# A nanobody against a NifU N-terminal domain-containing protein

The target was the NIF system FeS cluster assembly NifU N-terminal domain-containing protein from Marfavirus.

Target sequence: MKTVEIQRHIIAHVQVEVSNGYTQDLMIEVRGSTIFFRSRGKCTECNTMAAKAHAGKAINAAVALIPEMCDYERNEIGRLVLGLI

Starting nanobody, numbered sequentially along the chain: DVQLVESGGGLVQPGGSLRLSCAASGRTSSSKPTGWFRQAPGKEREFVVAIIRNVYISDAVSLEGRFTISRDNAKNTVYLQINSLRPEDTAVYYCASKGTPSVSGIYSEDSYDYWGQGTLVTVSS

Co-folded model of the target and the binder:
């Protein structure tokens, strides 16, 4: 009997406020031990174990894509990533 | 503390659309996750999608743009719009709510404290 297990991966779509009334889409994809961040056609990543040890790793990866992100949004990204992993 | 009632299920043809509703009463909050799960005949219940505040969380393998979650805070109702329906979407759809404002375990049914009764969606040609 052949058993096929499809590895689950999670995508969170976040609309990040970057200026007065404007938003930028950020996609966060957790796949295995890697977290991918995508915005504006670019991609960054960090390791899930690194993010668990220091949420700043995930925040820095997201800020690299959206440097306009305010501190509130940065902290919310960190909290979201920790909840997903 | 929270009561959830799903509605909107029914029989549809492939390619059709349905909007499911999850009306909540009691101590509700948009800061607490609301998720949709489904259980096809003979299968385990599986995560579909969830919403918390301005964040939409999905399983990319199963949801390639056909499922959209939304919320009407005035009505305390969460909606699941299902487009381009396929026979494999046939399932009982459940809404569920976590008792805490945490995304931890968002895709695991064990982390959800309140459940609706389910609404049946049948897709047949």
């Amino acid at each position: 009997m052949k058993t096929v297990e499809i590895q689950r991966h999670i995508i969170a779509h976040v609309q990040v406020e970057v200026s007065n009334g404007y938003t930028q889409d950020l996609m966060i994809e957790v796949r295995g031990s890697t977290i991918f961040f995508r915005s504006r056609g670019k991609c960054t990543e960090c390791n899930t174990m690194a993010a668990k040890a220091h949420a700043g790793k995930a925040i820095n990866a997201a800020v690299a894509l959206i440097p306009e992100m305010c501190d509130y949004e940065r902290n919310e990204i960190g909290r979201l990533v920790l909840g997903l992993i | 503390d929270v009561q959830l009632v799903e509605s909107g299920g029914g029989l549809v043809q492939p390619g059709g659309s349905l909007r499911l509703s999850c009306a909540a009463s009691g101590r509700t909050s948009s800061s607490k996750p609301t998720g949709w799960f489904r259980q096809a005949p003979g299968k385990e219940r599986e995560f579909v999608v969830a919403i918390i505040r301005n964040v939409y969380i999905s399983d990319a393998v199963s949801l390639e743009g056909r499922f959209t979650i939304s919320r009407d805070n005035a009505k305390n109702t969460v909606y699941l719009q299902i487009n381009s329906l396929r026979p494999e979407d046939t399932a009982v759809y459940y809404c569920a709510s976590k008792g805490t404002p945490s995304v931890s375990g968002i895709y695991s049914e064990d982390s959800y404290d309140y459940w609706g009764q389910g609404t049946l969606v049948t897709v047949s040609s």

All structures here were computed, and every statement about binding rests on assessing those predicted interfaces rather than on measurement.

## CDR2 and the target's strand and helix

Step 1 made two swaps in CDR2 of the starting design, the first baseline: Y to G at position 56 and S to N at position 58. Y56 had lain against the target's H13 and shared a backbone hydrogen bond with it, while S58 had paired likewise with the target's I11. With these swaps in the binder, predicted affinity fell. No reliable binding pose emerged. Glycine at 56 may have loosened the backbone pairing, although either swap could have been responsible.

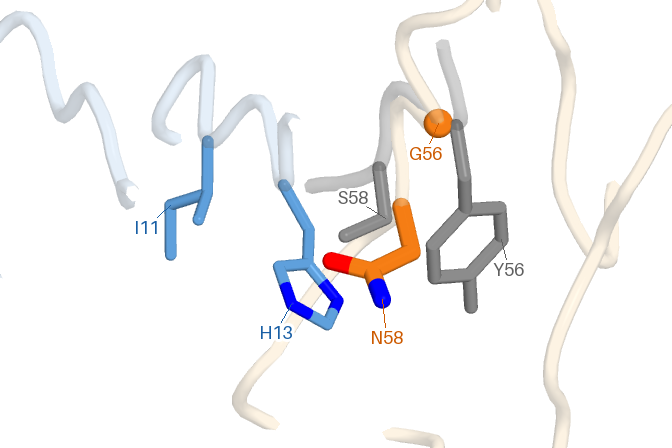
Y to G at 56 and S to N at 58 near the target's I11 and H13, with old side chains gray, new ones orange and target residues blue. Here and below, any dashes link polar atoms that lie close in one sampled model; the description keeps to bonds found in a majority of the models.

Step 2 swapped I to P at position 57 in CDR2 and V to I at position 103 in CDR3. I57 had rested on the target's A12 and L84, and V103 on its helical residues L80 and G83. The pair destabilized the modelled complex, leaving the binder without a dependable placement. Proline restricts the backbone and could have distorted the paired segment, but its effect was not separated from that of I103.

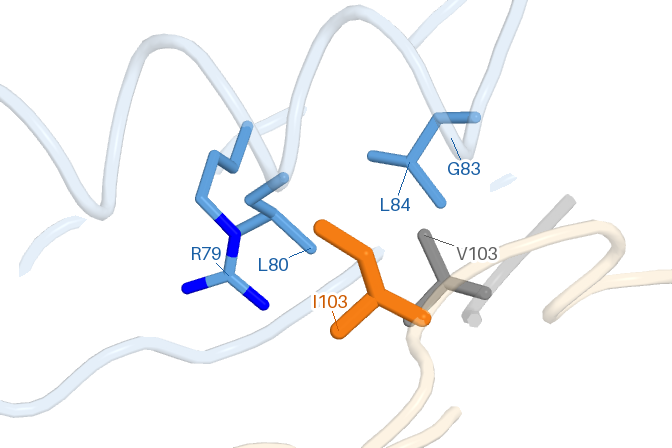
V to I at 103, with the target's R79, L80, G83 and L84.

Step 3 swapped N to Q at position 54 in CDR2, where asparagine had hydrogen-bonded to the backbone of the target's Q15. The variant's affinity was estimated to be lower than the baseline's, and its pose was uncertain. Glutamine carries the same amide one carbon farther out, which suggested that this bond depended on the shorter reach.

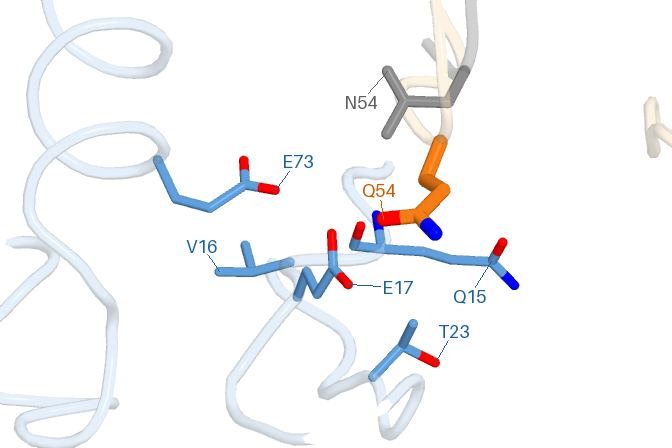
N to Q at 54, with the target's Q15, V16, E17, T23 and E73.

Step 4 combined N to Q at position 54 with I to F at position 57, altering the residues that met the target's Q15 and its A12 and L84. Predicted affinity dropped, and again no convincing arrangement was found. Phenylalanine might have crowded the space between strand and helix, but Q54 had been unfavorable alone, so little could be concluded about the ring.

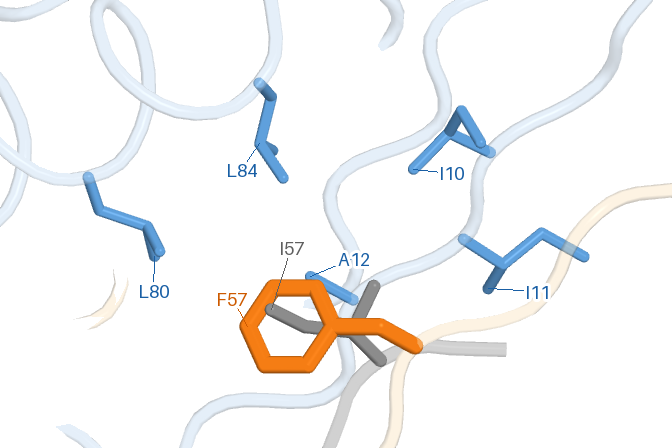
I to F at 57, with the target's I10, I11, A12, L80 and L84.

Step 5 swapped I to L at position 57 and V to I at position 103, at the nonpolar contacts with the target's A12 and L84 and its L80 and G83. The computed complex was less stable, with no well-defined pose. Both swaps kept hydrophobic character, so shape probably mattered: leucine branches farther from the backbone than isoleucine, and I103 added a carbon against the helix. Either could have spoiled the fit.

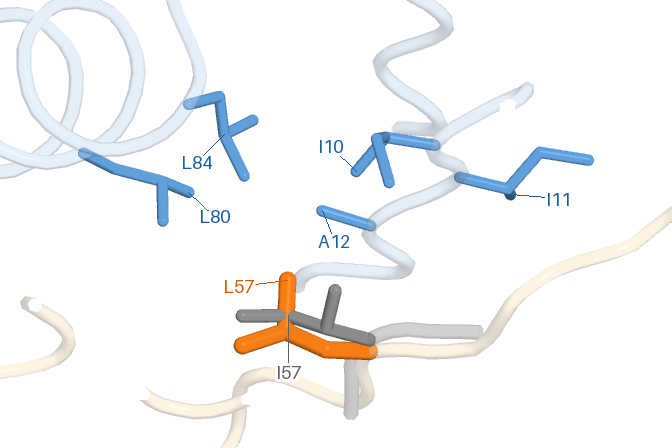
I to L at 57, with the target's I10, I11, A12, L80 and L84.

Step 6 swapped S to M at position 58, whose backbone had paired with the target's I11. Estimated affinity stayed close to that of the baseline, which remained the starting design. M58 kept the same hydrogen bonding and gained no packing. A contact made through the main chain could apparently accommodate a much longer side chain.

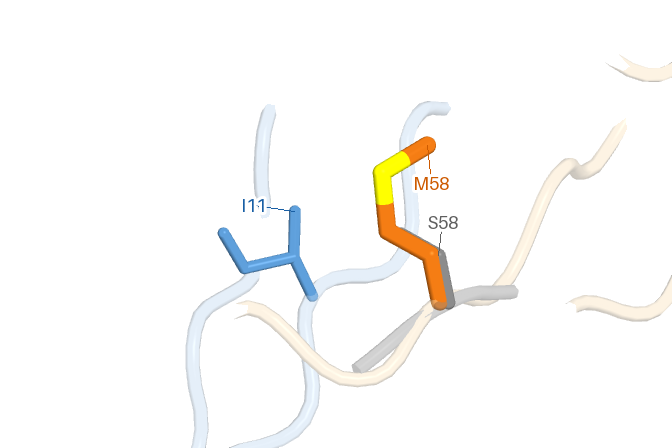
S to M at 58, beside the target's I11.

## The R8 to I10 region and the adjoining strand

Step 7 swapped D to S at position 59 in CDR2 and Y to H at position 107 in CDR3. D59 had only grazed the target's H9, whereas Y107 had leaned on its I10. With both in place, predicted affinity held, and neither was kept. S59 remained marginal. H107 retained the I10 contact and both packed against and hydrogen-bonded to the target's R8, but the binder's A60 lost its packing on I11. Gain and loss may have cancelled.

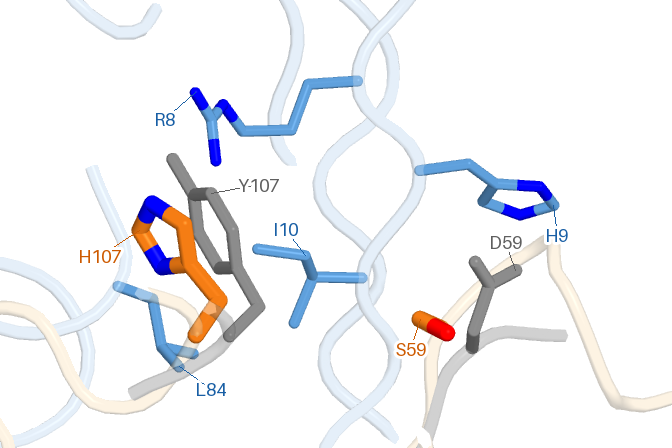
Y to H at 107 and D to S at 59, with the target's R8, H9, I10 and L84.

Step 8 swapped Y to D at position 107, replacing the ring that lay on the target's I10. This stabilized the predicted complex, and the variant became the baseline. D107 still touched I10 and also formed a salt bridge with R8, in a target loop. The aromatic ring was thus dispensable, and pairing a carboxylate with the positive arginine was the likely source of the gain.

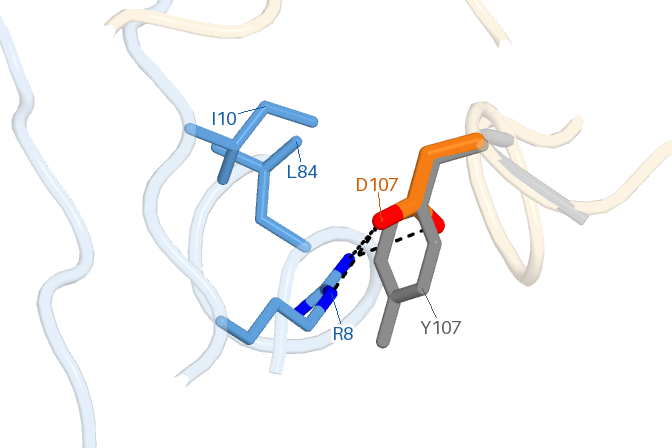
Y to D at 107, with the target's R8, I10 and L84.

Step 9 swapped V to S at position 55 and I to K at position 57, both in CDR2. V55 had covered the target's V14 and L80, and I57 now touched I10 as well as A12 and L84. Affinity was estimated to be far below the baseline's, and the binder could not be placed with confidence. A hydroxyl and a charged amine were probably poor partners for this nonpolar surface, though their separate costs were unknown.

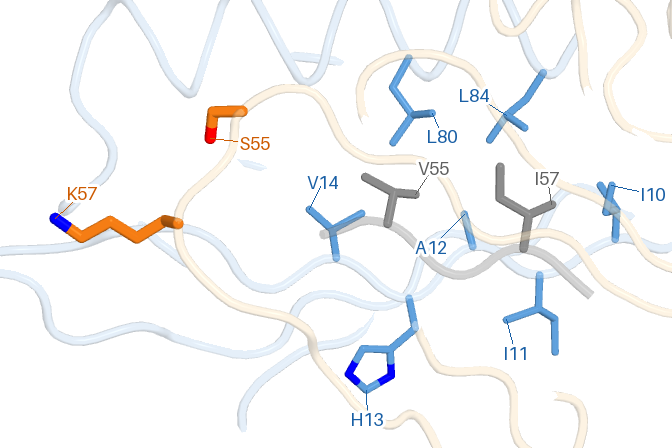
V to S at 55 and I to K at 57, laid onto the earlier design's pose, with the target's I10 through V14, L80 and L84.

Step 10 swapped S to V at position 58, the backbone partner of the target's I11. With valine in the binder, predicted affinity rose, and V58 joined D107 in the baseline. The backbone bond persisted without any new contact, so the contacts did not explain the gain.

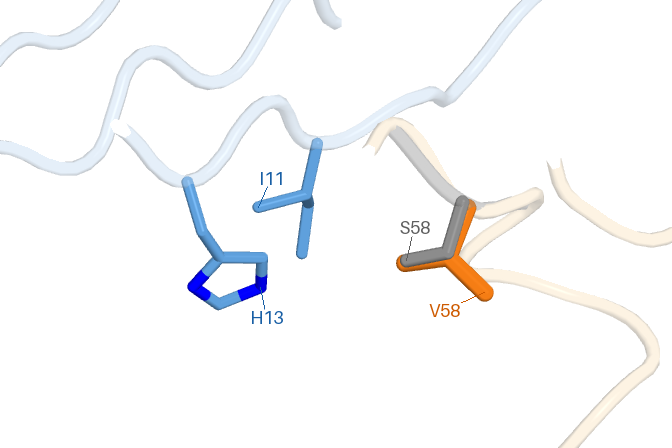
S to V at 58, with the target's I11 and H13.

Step 11 swapped D to Y at position 59, where aspartate had merely brushed the target's H9 and I10. The swap destabilized the modelled complex and was not kept. The pose shifted: Y59 paired with the backbone of the target's I11 and packed on H13, the binder's I57 took over the H13 backbone bond from Y56, and Y56 moved onto the target's V14 and L80. Meanwhile, the binder's N54 lost its bond to Q15 and V55 left V14. The large ring seemed to have drawn CDR2 into a less favorable register along the strand.

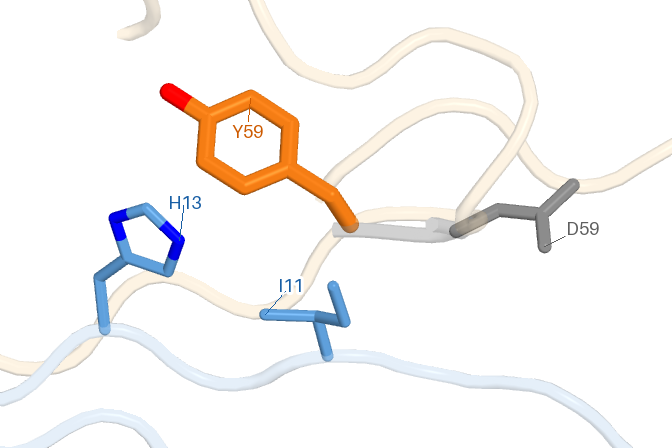
D to Y at 59, with the old binder laid onto the new pose beside the target's I11 and H13.

Step 12 swapped Y to T at position 56 and V to G at position 58. Their backbones had paired with the target's H13 and I11, respectively, and the tyrosine had also packed on H13. The variant's affinity was estimated to exceed the baseline's, so both swaps were carried forward. Both backbone bonds survived, although packing on H13 disappeared. The binder's F47 replaced I57 against the target's I10. Threonine suits extended strands, and the smaller side chains may have let the binder settle differently, but neither swap could be credited alone.

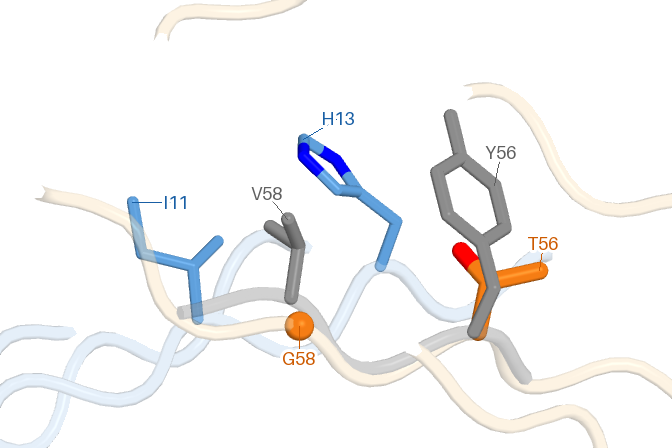
Y to T at 56 and V to G at 58, with the target's I11 and H13.

## CDR3 and CDR2 from R8 to the helix

Step 13 swapped G to H at position 58 and D to I at position 107. G58 had paired with the target's I11, while D107 had bridged to R8 and touched I10. Predicted affinity declined. H58 kept the backbone bond, packed on I11 and hydrogen-bonded to H13, and I107 lay against the target's I10 and L84. Elsewhere, the binder's D59 replaced F47 on I10, and V103 traded the target's G83 for R79. The added contacts probably failed to make up for the missing salt bridge, though H58 may also have contributed.

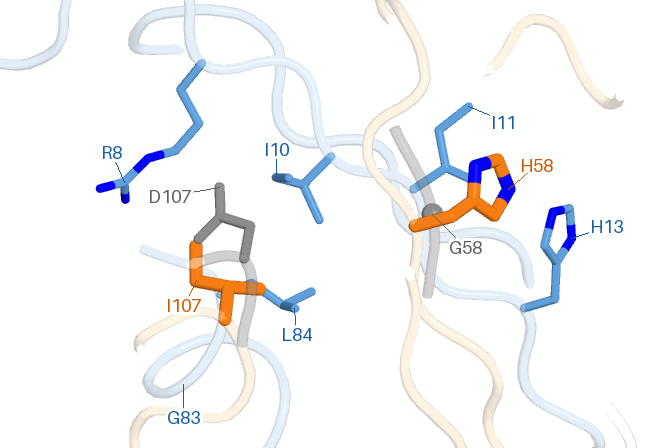
G to H at 58 and D to I at 107, with the target's R8, I10, I11, H13, G83 and L84.

Step 14 swapped I to R at position 57 and G to D at position 105 in CDR3. I57 had sat on the target's A12 and L84, and G105 at the fringe of its G83. The computed complex was greatly destabilized, and no trustworthy pose remained. Both swaps brought charge toward nonpolar surface, where shedding water would be costly. The result echoed the variant with lysine at 57, though neither isolated that position.

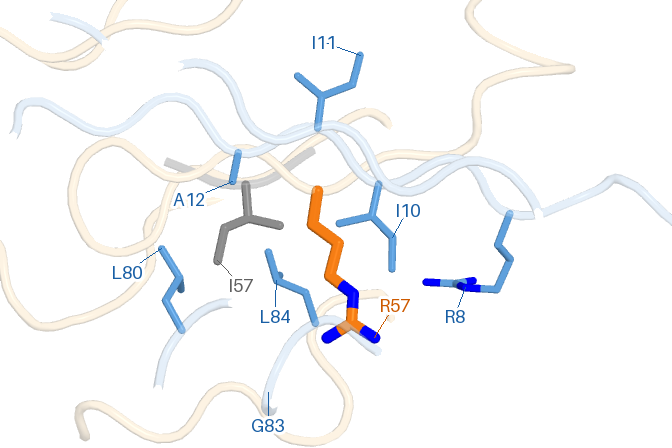
I to R at 57, with the target's R8, I10, I11, A12, L80, G83 and L84.

Step 15 swapped G to A at position 58, opposite the target's I11, and D to E at position 107, which had engaged its R8 and I10. Estimated affinity was higher than the baseline's, and this variant took its place. Both positions kept their contacts, while the binder's F47 withdrew from I10. Glutamate's longer reach may have eased the salt bridge, or alanine may have steadied the backbone, but the contacts did not distinguish these explanations.

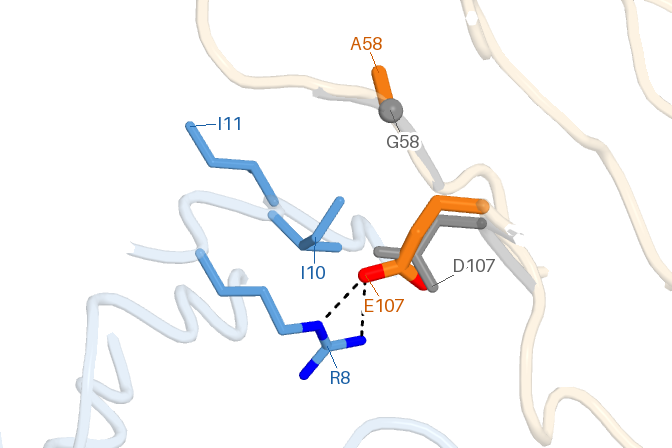
D to E at 107 and G to A at 58, with the target's R8, I10 and I11.

Step 16 swapped A to G at position 58 and S to Y at position 104 in CDR3. A58 had paired with the target's I11, and S104 had scarcely reached its G83. With these swaps, predicted affinity fell. G58 kept the backbone bond, Y104 remained peripheral, and the binder's I57 regained the target's I10. The contacts offered no clear cause, and either swap might have carried the cost.

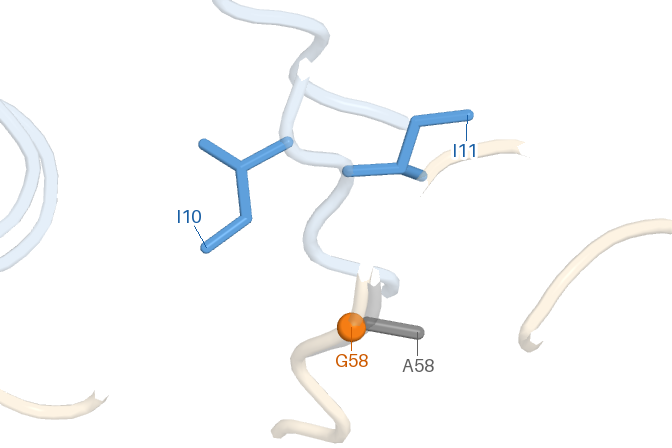
A to G at 58, with the target's I10 and I11.

Step 17 swapped I to P at position 106 in CDR3, a residue in only glancing contact with the target's L84. This severely destabilized the predicted complex and left its pose unresolved. With so little direct contact to lose, proline more plausibly acted by reshaping the loop that positioned the binder's V103 and E107.

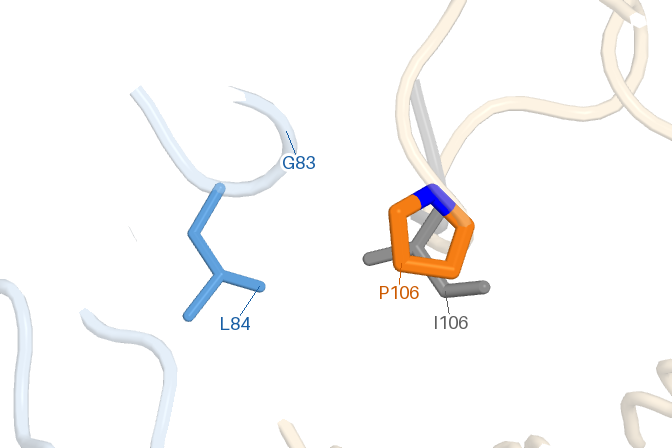
I to P at 106, with the target's G83 and L84.

Step 18 swapped R to T at position 53 and T to V at position 56, both in CDR2. R53 had formed a salt bridge with E76 on the target's helix, and T56 had paired with its H13. The variant's affinity was estimated to be much lower than the baseline's. V56 preserved the backbone bond, but T53 made no lasting contact. Loss of the charge pair was the likelier cause, although it was not tested alone.

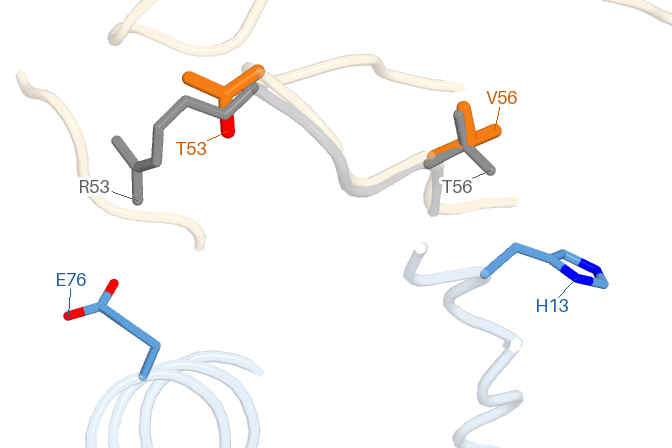
T to V at 56 and R to T at 53, with the target's H13 and E76.

Step 19 swapped S to D at position 108 in CDR3, where serine had no persistent contact with the target. Predicted affinity was essentially unchanged, and the baseline stood. D108 found no steady partner either, suggesting that extra negative charge helped little unless it could reach a positive group.

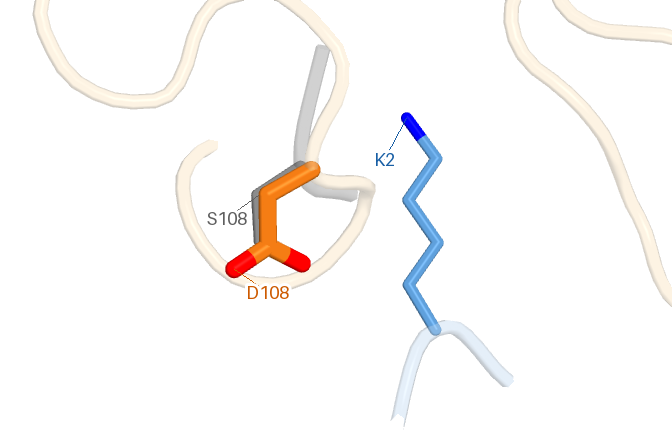
S to D at 108, with the target's K2.

## The whole interface

The best design was the baseline from step 15. It differed from the start by Y to T at position 56, S to A at position 58 and Y to E at position 107. Its predicted binding was far better than the starting design's, although confidence in the modelled interface was only moderate.

Final sequence: DVQLVESGGGLVQPGGSLRLSCAASGRTSSSKPTGWFRQAPGKEREFVVAIIRNVTIADAVSLEGRFTISRDNAKNTVYLQINSLRPEDTAVYYCASKGTPSVSGIESEDSYDYWGQGTLVTVSS

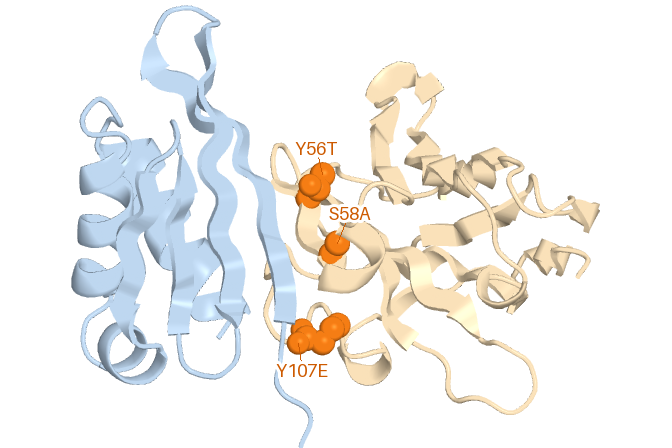
The final complex, with the target pale blue, the binder pale orange and side chains that differ from the start as orange spheres.

The predictions favored a binder that ran along the target's strand, with positions 54, 56, 58 and 60 making backbone bonds to Q15, H13, I11 and H9. Asparagine was preferred to glutamine at 54. Threonine at 56 and alanine at 58 served in the best design, though 58 accepted several side chains.

The favored nonpolar contacts came from compact, branched residues: the binder's V55 on the target's V14 and L80, I57 on A12 and L84, and V103 on L80, G83 and L84. The framework's A60 and L63 added packing on the target's I11. Complementary charges flanked this core, with arginine at 53 facing the target's E76 and an acidic residue at 107 facing its R8.

The predictions argued against tyrosine at 59, proline at 106 and, from combined swaps, removal of either salt bridge. Every variant that altered 55, 57 or 103 also fared worse, especially those that brought in charge, so the predictions favored leaving those hydrophobic side chains as they were.